A phenylalanine on one of its helices marks this site on methylated-DNA--[protein]-cysteine S-methyltransferase from Methanothrix. The binder is a 122-residue nanobody, numbered sequentially along its chain rather than by an antibody scheme. Every structure and outcome here is a prediction, with no affinity measurement behind it.

Target: MTKGAFVTALDLYIIVECSGQKVKRIYLSQGSPDEPSHLAERIAAHLEKGAPCPSPDLDISRSTDFQKRVYSVVRGIGRGKTLTYGEVAFLAQCPKGARAVGSAMATNPFAILVPCHRVVARKGLGGFAWGLEVKERMLALERNDAAEMTK

Starting nanobody: QVQLAESGGGLVQAGGSLRLSCAASGRGSTIIGEGWFRQAPGKERDFVAGIDVKTGNIYYADSVKGRFTITRDNYKNTLYLQMDSLKPEDTAVYYCKGYVTDRRTQELGSVWGQGTLVTVSS

Predicted structure:
């Protein structure tokens, strides 16, 4: 049984998987979920409109110490801002670890709440689990809000 | 908001030394990391040296290791780069970059200085 919400701006669903009271996985899908999710609806509003980002309990028990440091840095990247893989590696105390950061982003279990779309290459977008077109759309949504906020 | 201002660039003969400074000013944000980058004509901006302000850990690009020394005066909020044994290939515009967290929102971002030119003649 899958729970989620539609993200109009991406033409995709956010799917949320929980175990007990903790979130195990958040991902994007073209497949419609079985039920709506209030959490997924709040994540969608955050992504599309800049509403406050929800802070559910995340099950990070399967993440390595390195992945946890990387996720902590990436979670701090503000809406409309980006850092490179090398910069994330530096701030995660592994300055030569840009490739390892890339692997951590590719396997990110918590799309949007750990905003891997905000981690980019020095030239271009880098990679993204749901394709570079989706990554660009997510960044574009956030750039418009950031430009308005600087006024 | 944090602003960065570099100084200390100039013309120097190969084998010589220069010391760059990067003064940080402004409030409302905490600097958690800082570094030096450089951009030679026609090339991309490359990492030179960095410091994790929280831990004090220091990192250097291989091309400058042993010749350049990064230090930070946390009281003056000023980053330094001592450049010794300079080579013509060190010629570039040098930029300071700060990684900052907003004290109110805790958002992580970054800020660049405007750059200072270093020219090393043969």
């Amino acid at each position: 049984m899958t729970k989620g919400a539609f993200v109009t701006a991406l033409d995709l669903y956010i799917i949320v998987e929980c175990s007990g009271q903790k979130v195990k996985r958040i991902y994007l899908s073209q497949g419609s979920p079985d039920e709506p999710s209030h959490l997924a609806e709040r994540i969608a509003a955050h992504l599309e409109k800049g509403a406050p980002c929800p802070s559910p309990d995340l099950d990070i028990s399967r993440s390595t110490d390195f992945q946890k440091r990387v996720y902590s840095v990436v979670r701090g990247i503000g809406r409309g801002k980006t850092l490179t893989y090398g910069e994330v590696a530096f701030l995660a105390q592994c300055p030569k670890g840009a490739r390892a950061v890339g692997s951590a982003m590719a396997t990110n279990p918590f799309a949007i709440l750990v905003p891997c779309h905000r981690v980019v290459a020095r030239k271009g977008l880098g990679g993204f689990a749901w394709g570079l077109e989706v990554k660009e759309r997510m960044l574009a949504l956030e750039r418009n809000d950031a430009a308005e906020m600087t006024k | 908001q944090v602003q960065l201002a570099e100084s200390g660039g100039g013309l120097v003969q190969a084998g010589g030394s220069l010391r760059l400074s990067c003064a940080a000013s402004g409030r409302g944000s905490t600097i958690i990391g800082e570094g030096w980058f450089r951009q030679a004509p026609g090339k991309e901006r490359d990492f030179v040296a960095g410091i994790d302000v929280k831990t004090g850990n220091i990192y250097y690009a291989d091309s400058v290791k042993g010749r350049f020394t990064i230090t930070r005066d946390n009281y003056k909020n000023t980053l330094y780069l001592q450049m010794d044994s300079l080579k013509p290939e060190d010629t570039a515009v040098y930029y300071c970059k700060g990684y900052v967290t907003d004290r109110r929102t805790q958002e992580l971002g970054s800020v660049w200085g405007q750059g200072t030119l270093v020219t090393v003649s043969s």

That phenylalanine, the target's Phe90, lies beside helical Glu87 and Leu91, with Leu83, Gln93 and the Gly76 to Gly78 stretch nearby. The binder covers this surface with its CDR loops, while its framework residues Glu44, Asp46 and Asp62 form salt bridges with the target's Arg122, Lys123 and Lys96.

## Candidate 1: positions 32 and 108

The first swaps are I32V/L108M. The binder's Ile32, in CDR1, rests on target Leu91. Its Leu108, in CDR3, lies against the target's Gly76, Ile77, Leu83 and Leu91 and makes backbone hydrogen bonds with Gly76 and Gly78.

Predicted affinity falls sharply, and no reliable complex emerges. Valine shortens one hydrophobic contact and flexible methionine reshapes another, so either could loosen the fit.

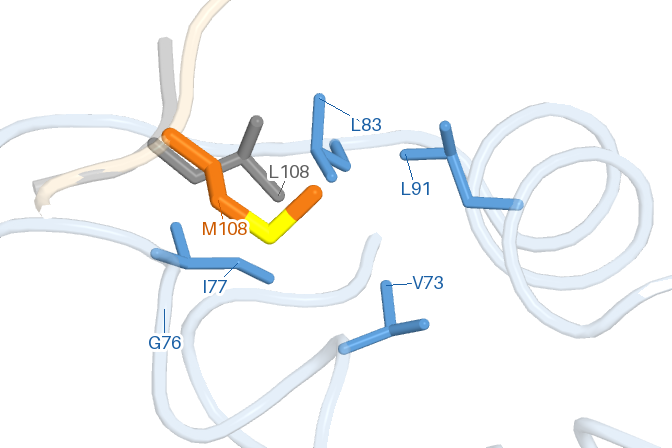
L108M near Gly76, Ile77, Leu83 and Leu91, with the old side chain gray, the new one orange and target residues blue. In every panel, a dashed line is a polar contact in that particular model; the description keeps to bonds found in a majority of the models.

## Candidate 2: positions 55, 99, 107 and 108

T55I/Y99Q/E107Q/L108Y changes Leu108 and three other binder residues. Thr55 in CDR2 grazes target Gln93, and Glu107 in CDR3 leans on target Gly78. Tyr99, also in CDR3, sits against the target's Leu83, Glu87, Phe90 and Leu91, hydrogen-bonding to Glu87.

This candidate ranks far worse, with no trustworthy placement. Losing the ring at 99 or crowding 108 could each explain it.

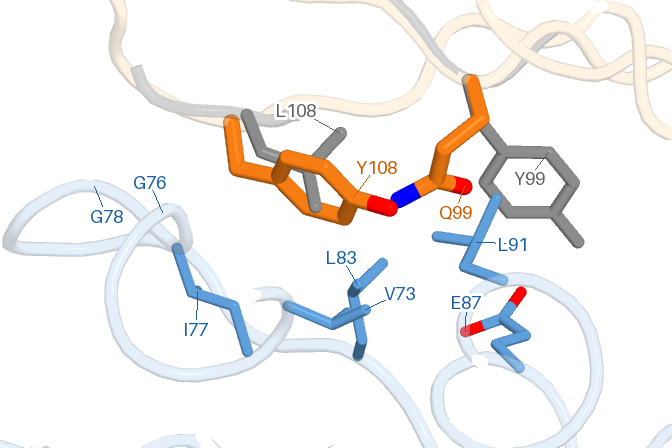
L108Y and Y99Q laid onto the earlier design's pose, near target Gly76, Ile77, Leu83, Glu87 and Leu91.

## Candidate 3: positions 33, 51, 52 and 107

In G33L/I51L/D52S/E107L, the binder's Gly33 (CDR1), Ile51 and Asp52 (both CDR2) only brush target Phe90, with Asp52 also skimming Gln93. Glu107 meets target Gly78.

The result is a steep fall in predicted affinity and an uncertain binding mode. Leucine may be too large for the space at 33, or 107 may prefer an acid, but the effects cannot be separated.

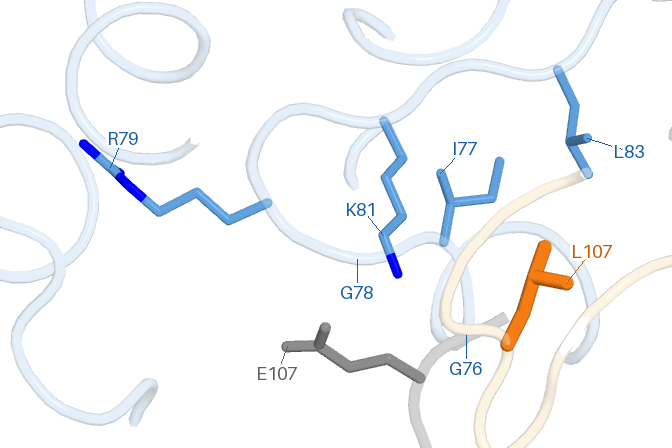
E107L laid onto the earlier design's pose, near target Gly78, Arg79 and Lys81.

## Candidate 4: positions 50 and 99

G50V/Y99K replaces the binder's Gly50, a CDR2 residue at the edge of target Phe90, and Tyr99, whose ring spans target Leu83 to Leu91.

The pair ranks much worse and cannot be docked convincingly. Lysine could in principle pair with Glu87, but it probably makes a poor substitute for a ring among hydrophobic neighbours. Valine also adds bulk where glycine had none.

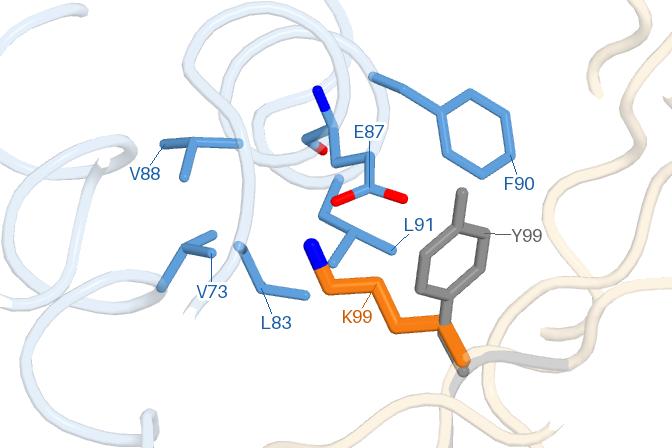
Y99K laid onto the earlier design's pose, near target Leu83, Glu87, Phe90 and Leu91.

## Candidate 5: positions 52 and 108

Next comes D52Y/L108I. The binder's Asp52 lightly touches target Phe90 and Gln93, while Leu108 holds the stretch around target Gly76.

Predicted affinity falls a long way, leaving the complex unresolved. Isoleucine branches closer to the backbone than leucine and may disturb the hydrogen bonds there. Alternatively, tyrosine may be too bulky at 52.

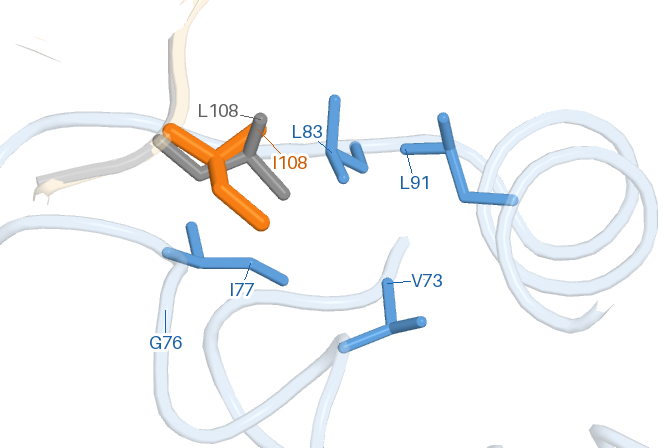
L108I beside target Val73, Gly76, Ile77, Leu83 and Leu91.

## Candidate 6: positions 33, 52, 106 and 107

G33A/D52I/Q106K/E107D alters the binder's Gly33 and Asp52, both marginal neighbours of target Phe90. In CDR3, Gln106 skims target Gly76 and Glu107 lies on Gly78.

This candidate ranks better and becomes the best design so far, carrying all four swaps forward. Ala33 now presses on Phe90, and Ile52 on Phe90 and Gln93, while Lys106 and Asp107 keep their predecessors' contacts. The binder's Asn57 gains a hydrogen bond to Gln93 and its Tyr59 reaches the same residue, though Leu108 loses Leu91. Fuller hydrophobic cover of Phe90 is a plausible reason, but no single swap can take the credit.

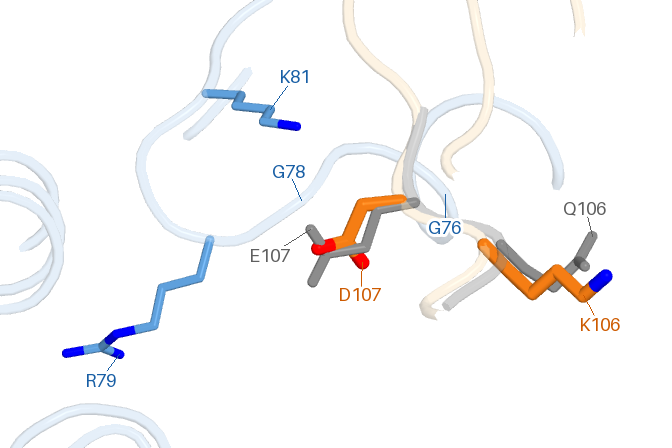
E107D and Q106K near target Gly76, Gly78, Arg79 and Lys81.

## Candidate 7: positions 30, 57, 100 and 109

T30S/N57R/V100I/G109T mostly concerns the periphery. The binder's Thr30 and Val100 have no lasting target contact, Gly109 grazes target Lys81, and Asn57 hydrogen-bonds to target Gln93.

Predicted affinity falls, and the swaps are dropped. Arg57 only brushes Gln93, and Ser30, Ile100 and Thr109 make no stable contact. The binder also loses Glu44's salt bridge to Arg122, Asp107's contact with Gly78 and Leu108's backbone bond to Gly78. Replacing flexible Gly109 may have shifted the neighbouring CDR3 backbone.

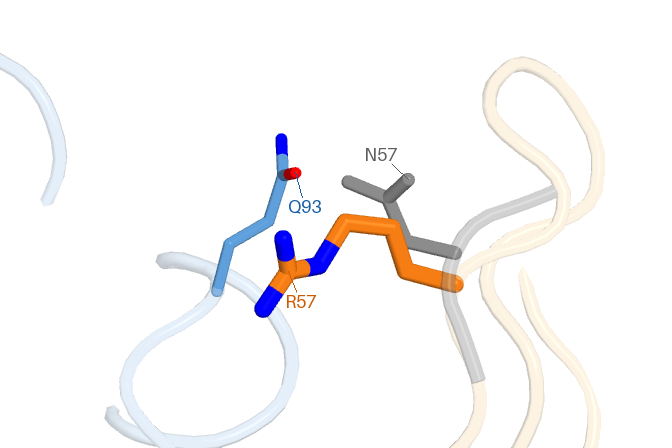
N57R beside target Gln93.

## Candidate 8: positions 50, 59, 99 and 108

G50R/Y59N/Y99M/L108F revisits the binder's Gly50 and Tyr99, both by target Phe90, and Leu108, by target Ile77 and Leu83. It also changes Tyr59, a CDR2 residue lying across the target's Phe90, Gln93 and Pro95.

It ranks far below the best design so far, without a credible pose. Two rings leave Phe90 while bulk arrives at 50 and 108, and any of these changes could be responsible.

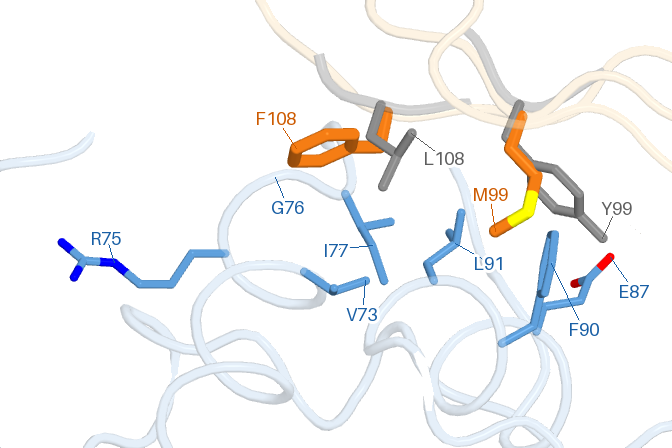
L108F and Y99M laid onto the earlier design's pose, near target Gly76, Ile77, Glu87, Phe90 and Leu91.

## Candidate 9: position 97

K97R is a lone swap. The binder's Lys97, at the base of CDR3, forms a salt bridge with target Glu87.

Although the charge is preserved, predicted affinity falls heavily and the binder finds no dependable position. Arginine's broad, flat tip may not fit where lysine's compact amine does, suggesting that shape matters here as well as charge.

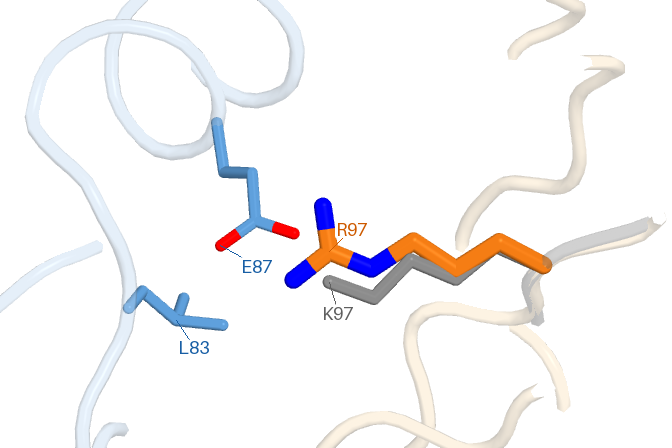
K97R laid onto the earlier design's pose, near target Leu83 and Glu87.

## Candidate 10: positions 50, 55, 99 and 108

G50S/T55S/Y99Q/L108Y changes the binder's light contacts from Gly50 to target Phe90 and from Thr55 to target Gln93. It also replaces Tyr99 and Leu108, which flank target Leu83.

The design ranks far worse, and its orientation is uncertain. It shares Y99Q/L108Y with candidate 2, which casts suspicion on that pair without separating its members.

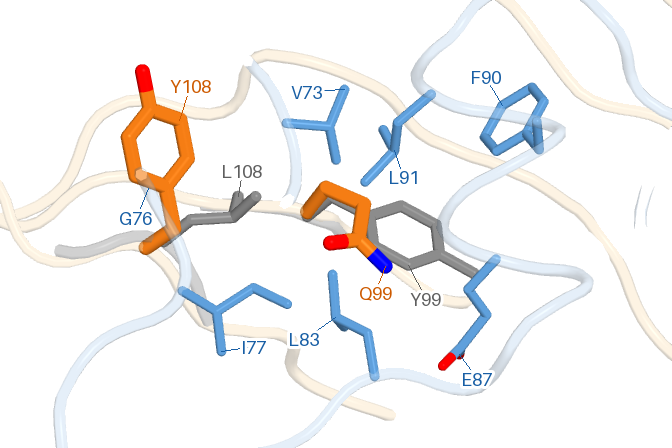
L108Y and Y99Q laid onto the earlier design's pose, near target Ile77, Leu83, Glu87 and Phe90.

## Candidate 11: position 97

K97T puts a short, neutral side chain in place of the binder lysine that pairs with target Glu87.

A large fall in predicted affinity follows, with no convincing complex. Threonine cannot make the salt bridge. Together with the arginine result, this suggests a need for lysine's particular reach, charge and shape.

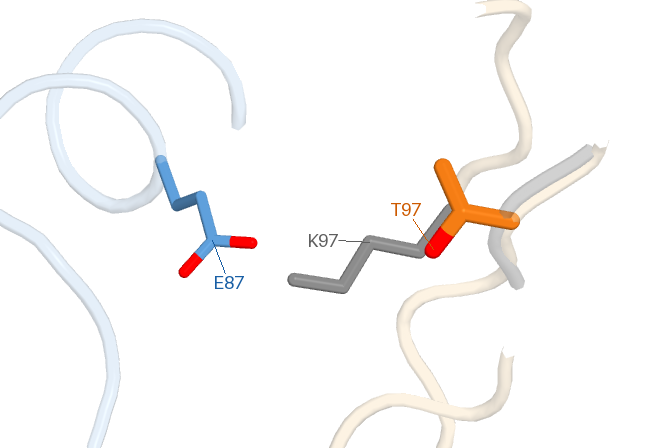
K97T laid onto the earlier design's pose, near target Glu87.

## Candidate 12: position 101

T101V exchanges a hydroxyl for a methyl group on the binder's Thr101, a CDR3 residue with no persistent target contact.

Predicted affinity rises, and Val101 joins the best design so far. It makes no persistent contact either, so the interface does not explain the gain. An effect on the loop's own conformation is possible.

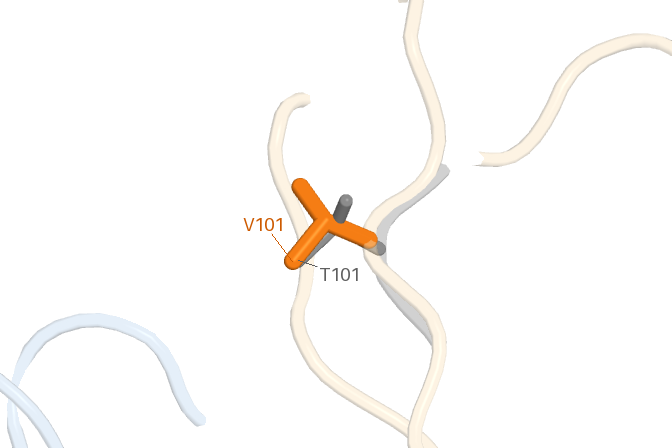
T101V, with no target residue close enough to be drawn.

## Candidate 13: positions 50, 52, 99 and 107

G50Q/I52L/Y99F/D107Y replaces three binder neighbours of target Phe90: Gly50, Ile52 and Tyr99, the last also hydrogen-bonded to target Glu87. The fourth residue, Asp107, rests on target Gly78.

This combination ranks much worse and yields no reliable pose. The swaps at 52 and 99 are chemically modest, whereas glutamine at 50 and tyrosine at 107 add considerable bulk and could obstruct the approach.

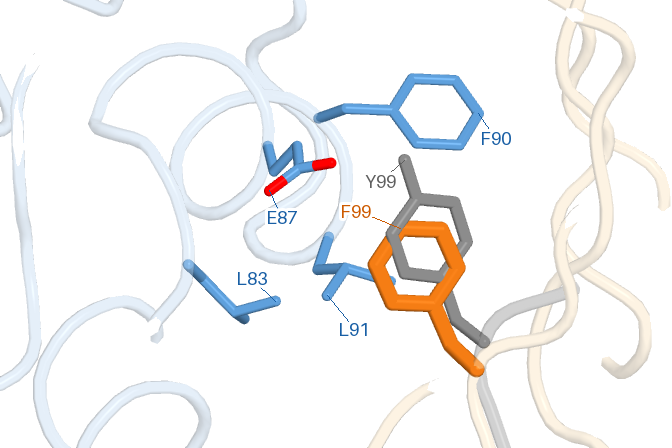
Y99F among target Leu83, Glu87, Phe90 and Leu91.

## Candidate 14: positions 50 and 99

G50W/Y99M puts the largest side chain at the binder's Gly50, beside target Phe90, and a flexible one at Tyr99, over target Leu83, Glu87, Phe90 and Leu91.

Predicted affinity falls steeply, and the binding mode is unsettled. Tryptophan may not fit, and methionine lacks the flat ring. Every swap at 50 has accompanied one at 99, so the case for glycine remains circumstantial.

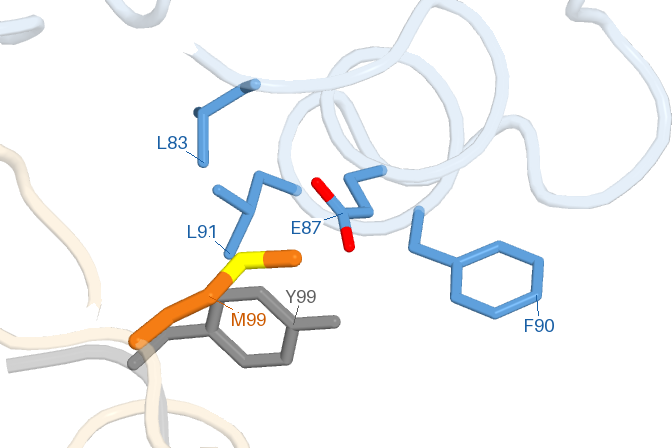
Y99M among target Leu83, Glu87, Phe90 and Leu91.

## Candidate 15: positions 52 and 99

I52L/Y99F takes two swaps from candidate 13. The binder's Ile52 contacts target Phe90 and Gln93, and Tyr99 offers target Glu87 its hydroxyl while its ring covers the surrounding patch.

The pair ranks better, and both swaps enter the best design so far. Leu52 keeps Phe90 and Gln93 and adds Leu91. Phe99 retains the ring's contacts without the hydrogen bond, which therefore appears dispensable. Better hydrophobic fit may explain the gain, though neither swap is tested alone. Candidate 13's fall now points to G50Q, D107Y or both.

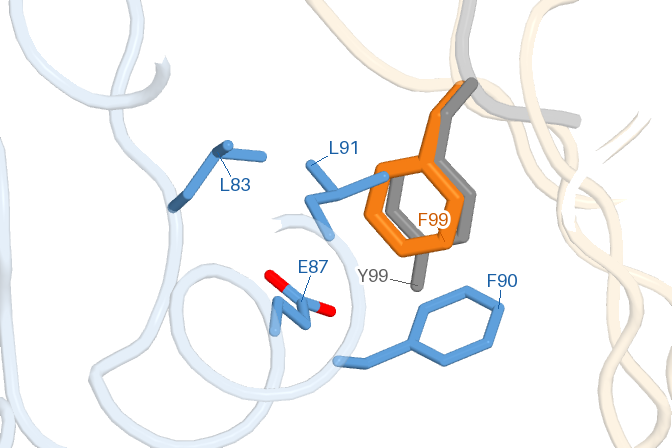
Y99F against target Leu83, Glu87, Phe90 and Leu91.

## Candidate 16: position 52

L52K introduces a positive charge where the binder's Leu52 nestles against target Phe90, Leu91 and Gln93.

Predicted affinity falls sharply, and no dependable complex remains. These neighbours offer lysine no compensating charge, and its slender chain probably fills the space less well than leucine.

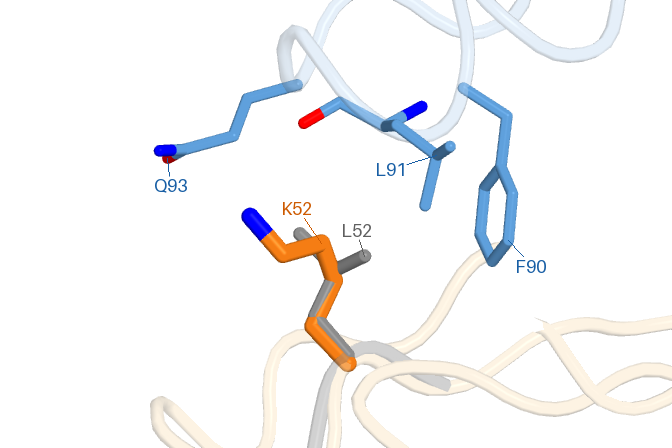
L52K laid onto the earlier design's pose, near target Phe90, Leu91 and Gln93.

## What the predictions favor

The overall best is candidate 15, carrying G33A/D52L/Y99F/T101V/Q106K/E107D. It ranks far better than the start and has a confidently predicted interface.

Final nanobody: QVQLAESGGGLVQAGGSLRLSCAASGRGSTIIAEGWFRQAPGKERDFVAGILVKTGNIYYADSVKGRFTITRDNYKNTLYLQMDSLKPEDTAVYYCKGFVVDRRTKDLGSVWGQGTLVTVSS

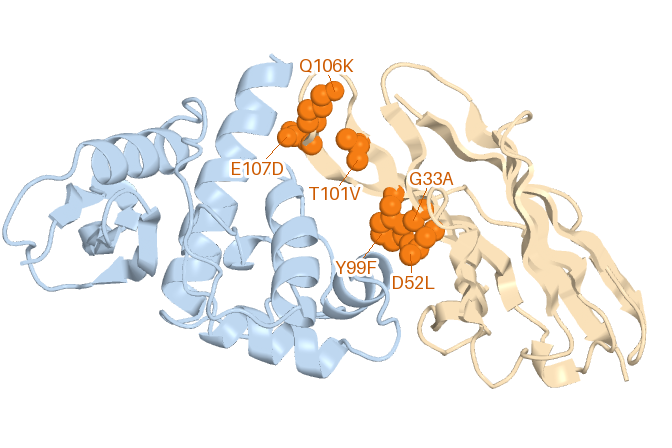
The whole final complex, with the target pale blue, the binder pale orange and side chains that differ from the start as orange spheres.

The predictions favor close hydrophobic cover of the target's Phe90 and Leu91. On the binder, that means small alanine at 33, leucine at 52 and aromatic rings at 59 and 99. Lys97 pairs with target Glu87, while Leu108 fits against target Ile77 and Leu83 and bonds through its backbone to Gly76 and Gly78, with an acidic residue beside it at 107. Valine at 101 helps for reasons the contacts do not show. The binder's framework acids at 44, 46 and 62 complement the target's Arg122, Lys123 and Lys96, although they are never varied.

The clearest things to avoid are lysine at binder position 52 and arginine or threonine at 97. Side chains at 50, nonaromatic residues at 99 and replacements for Leu108 also look unfavorable in the predictions, though that evidence comes only from combined swaps.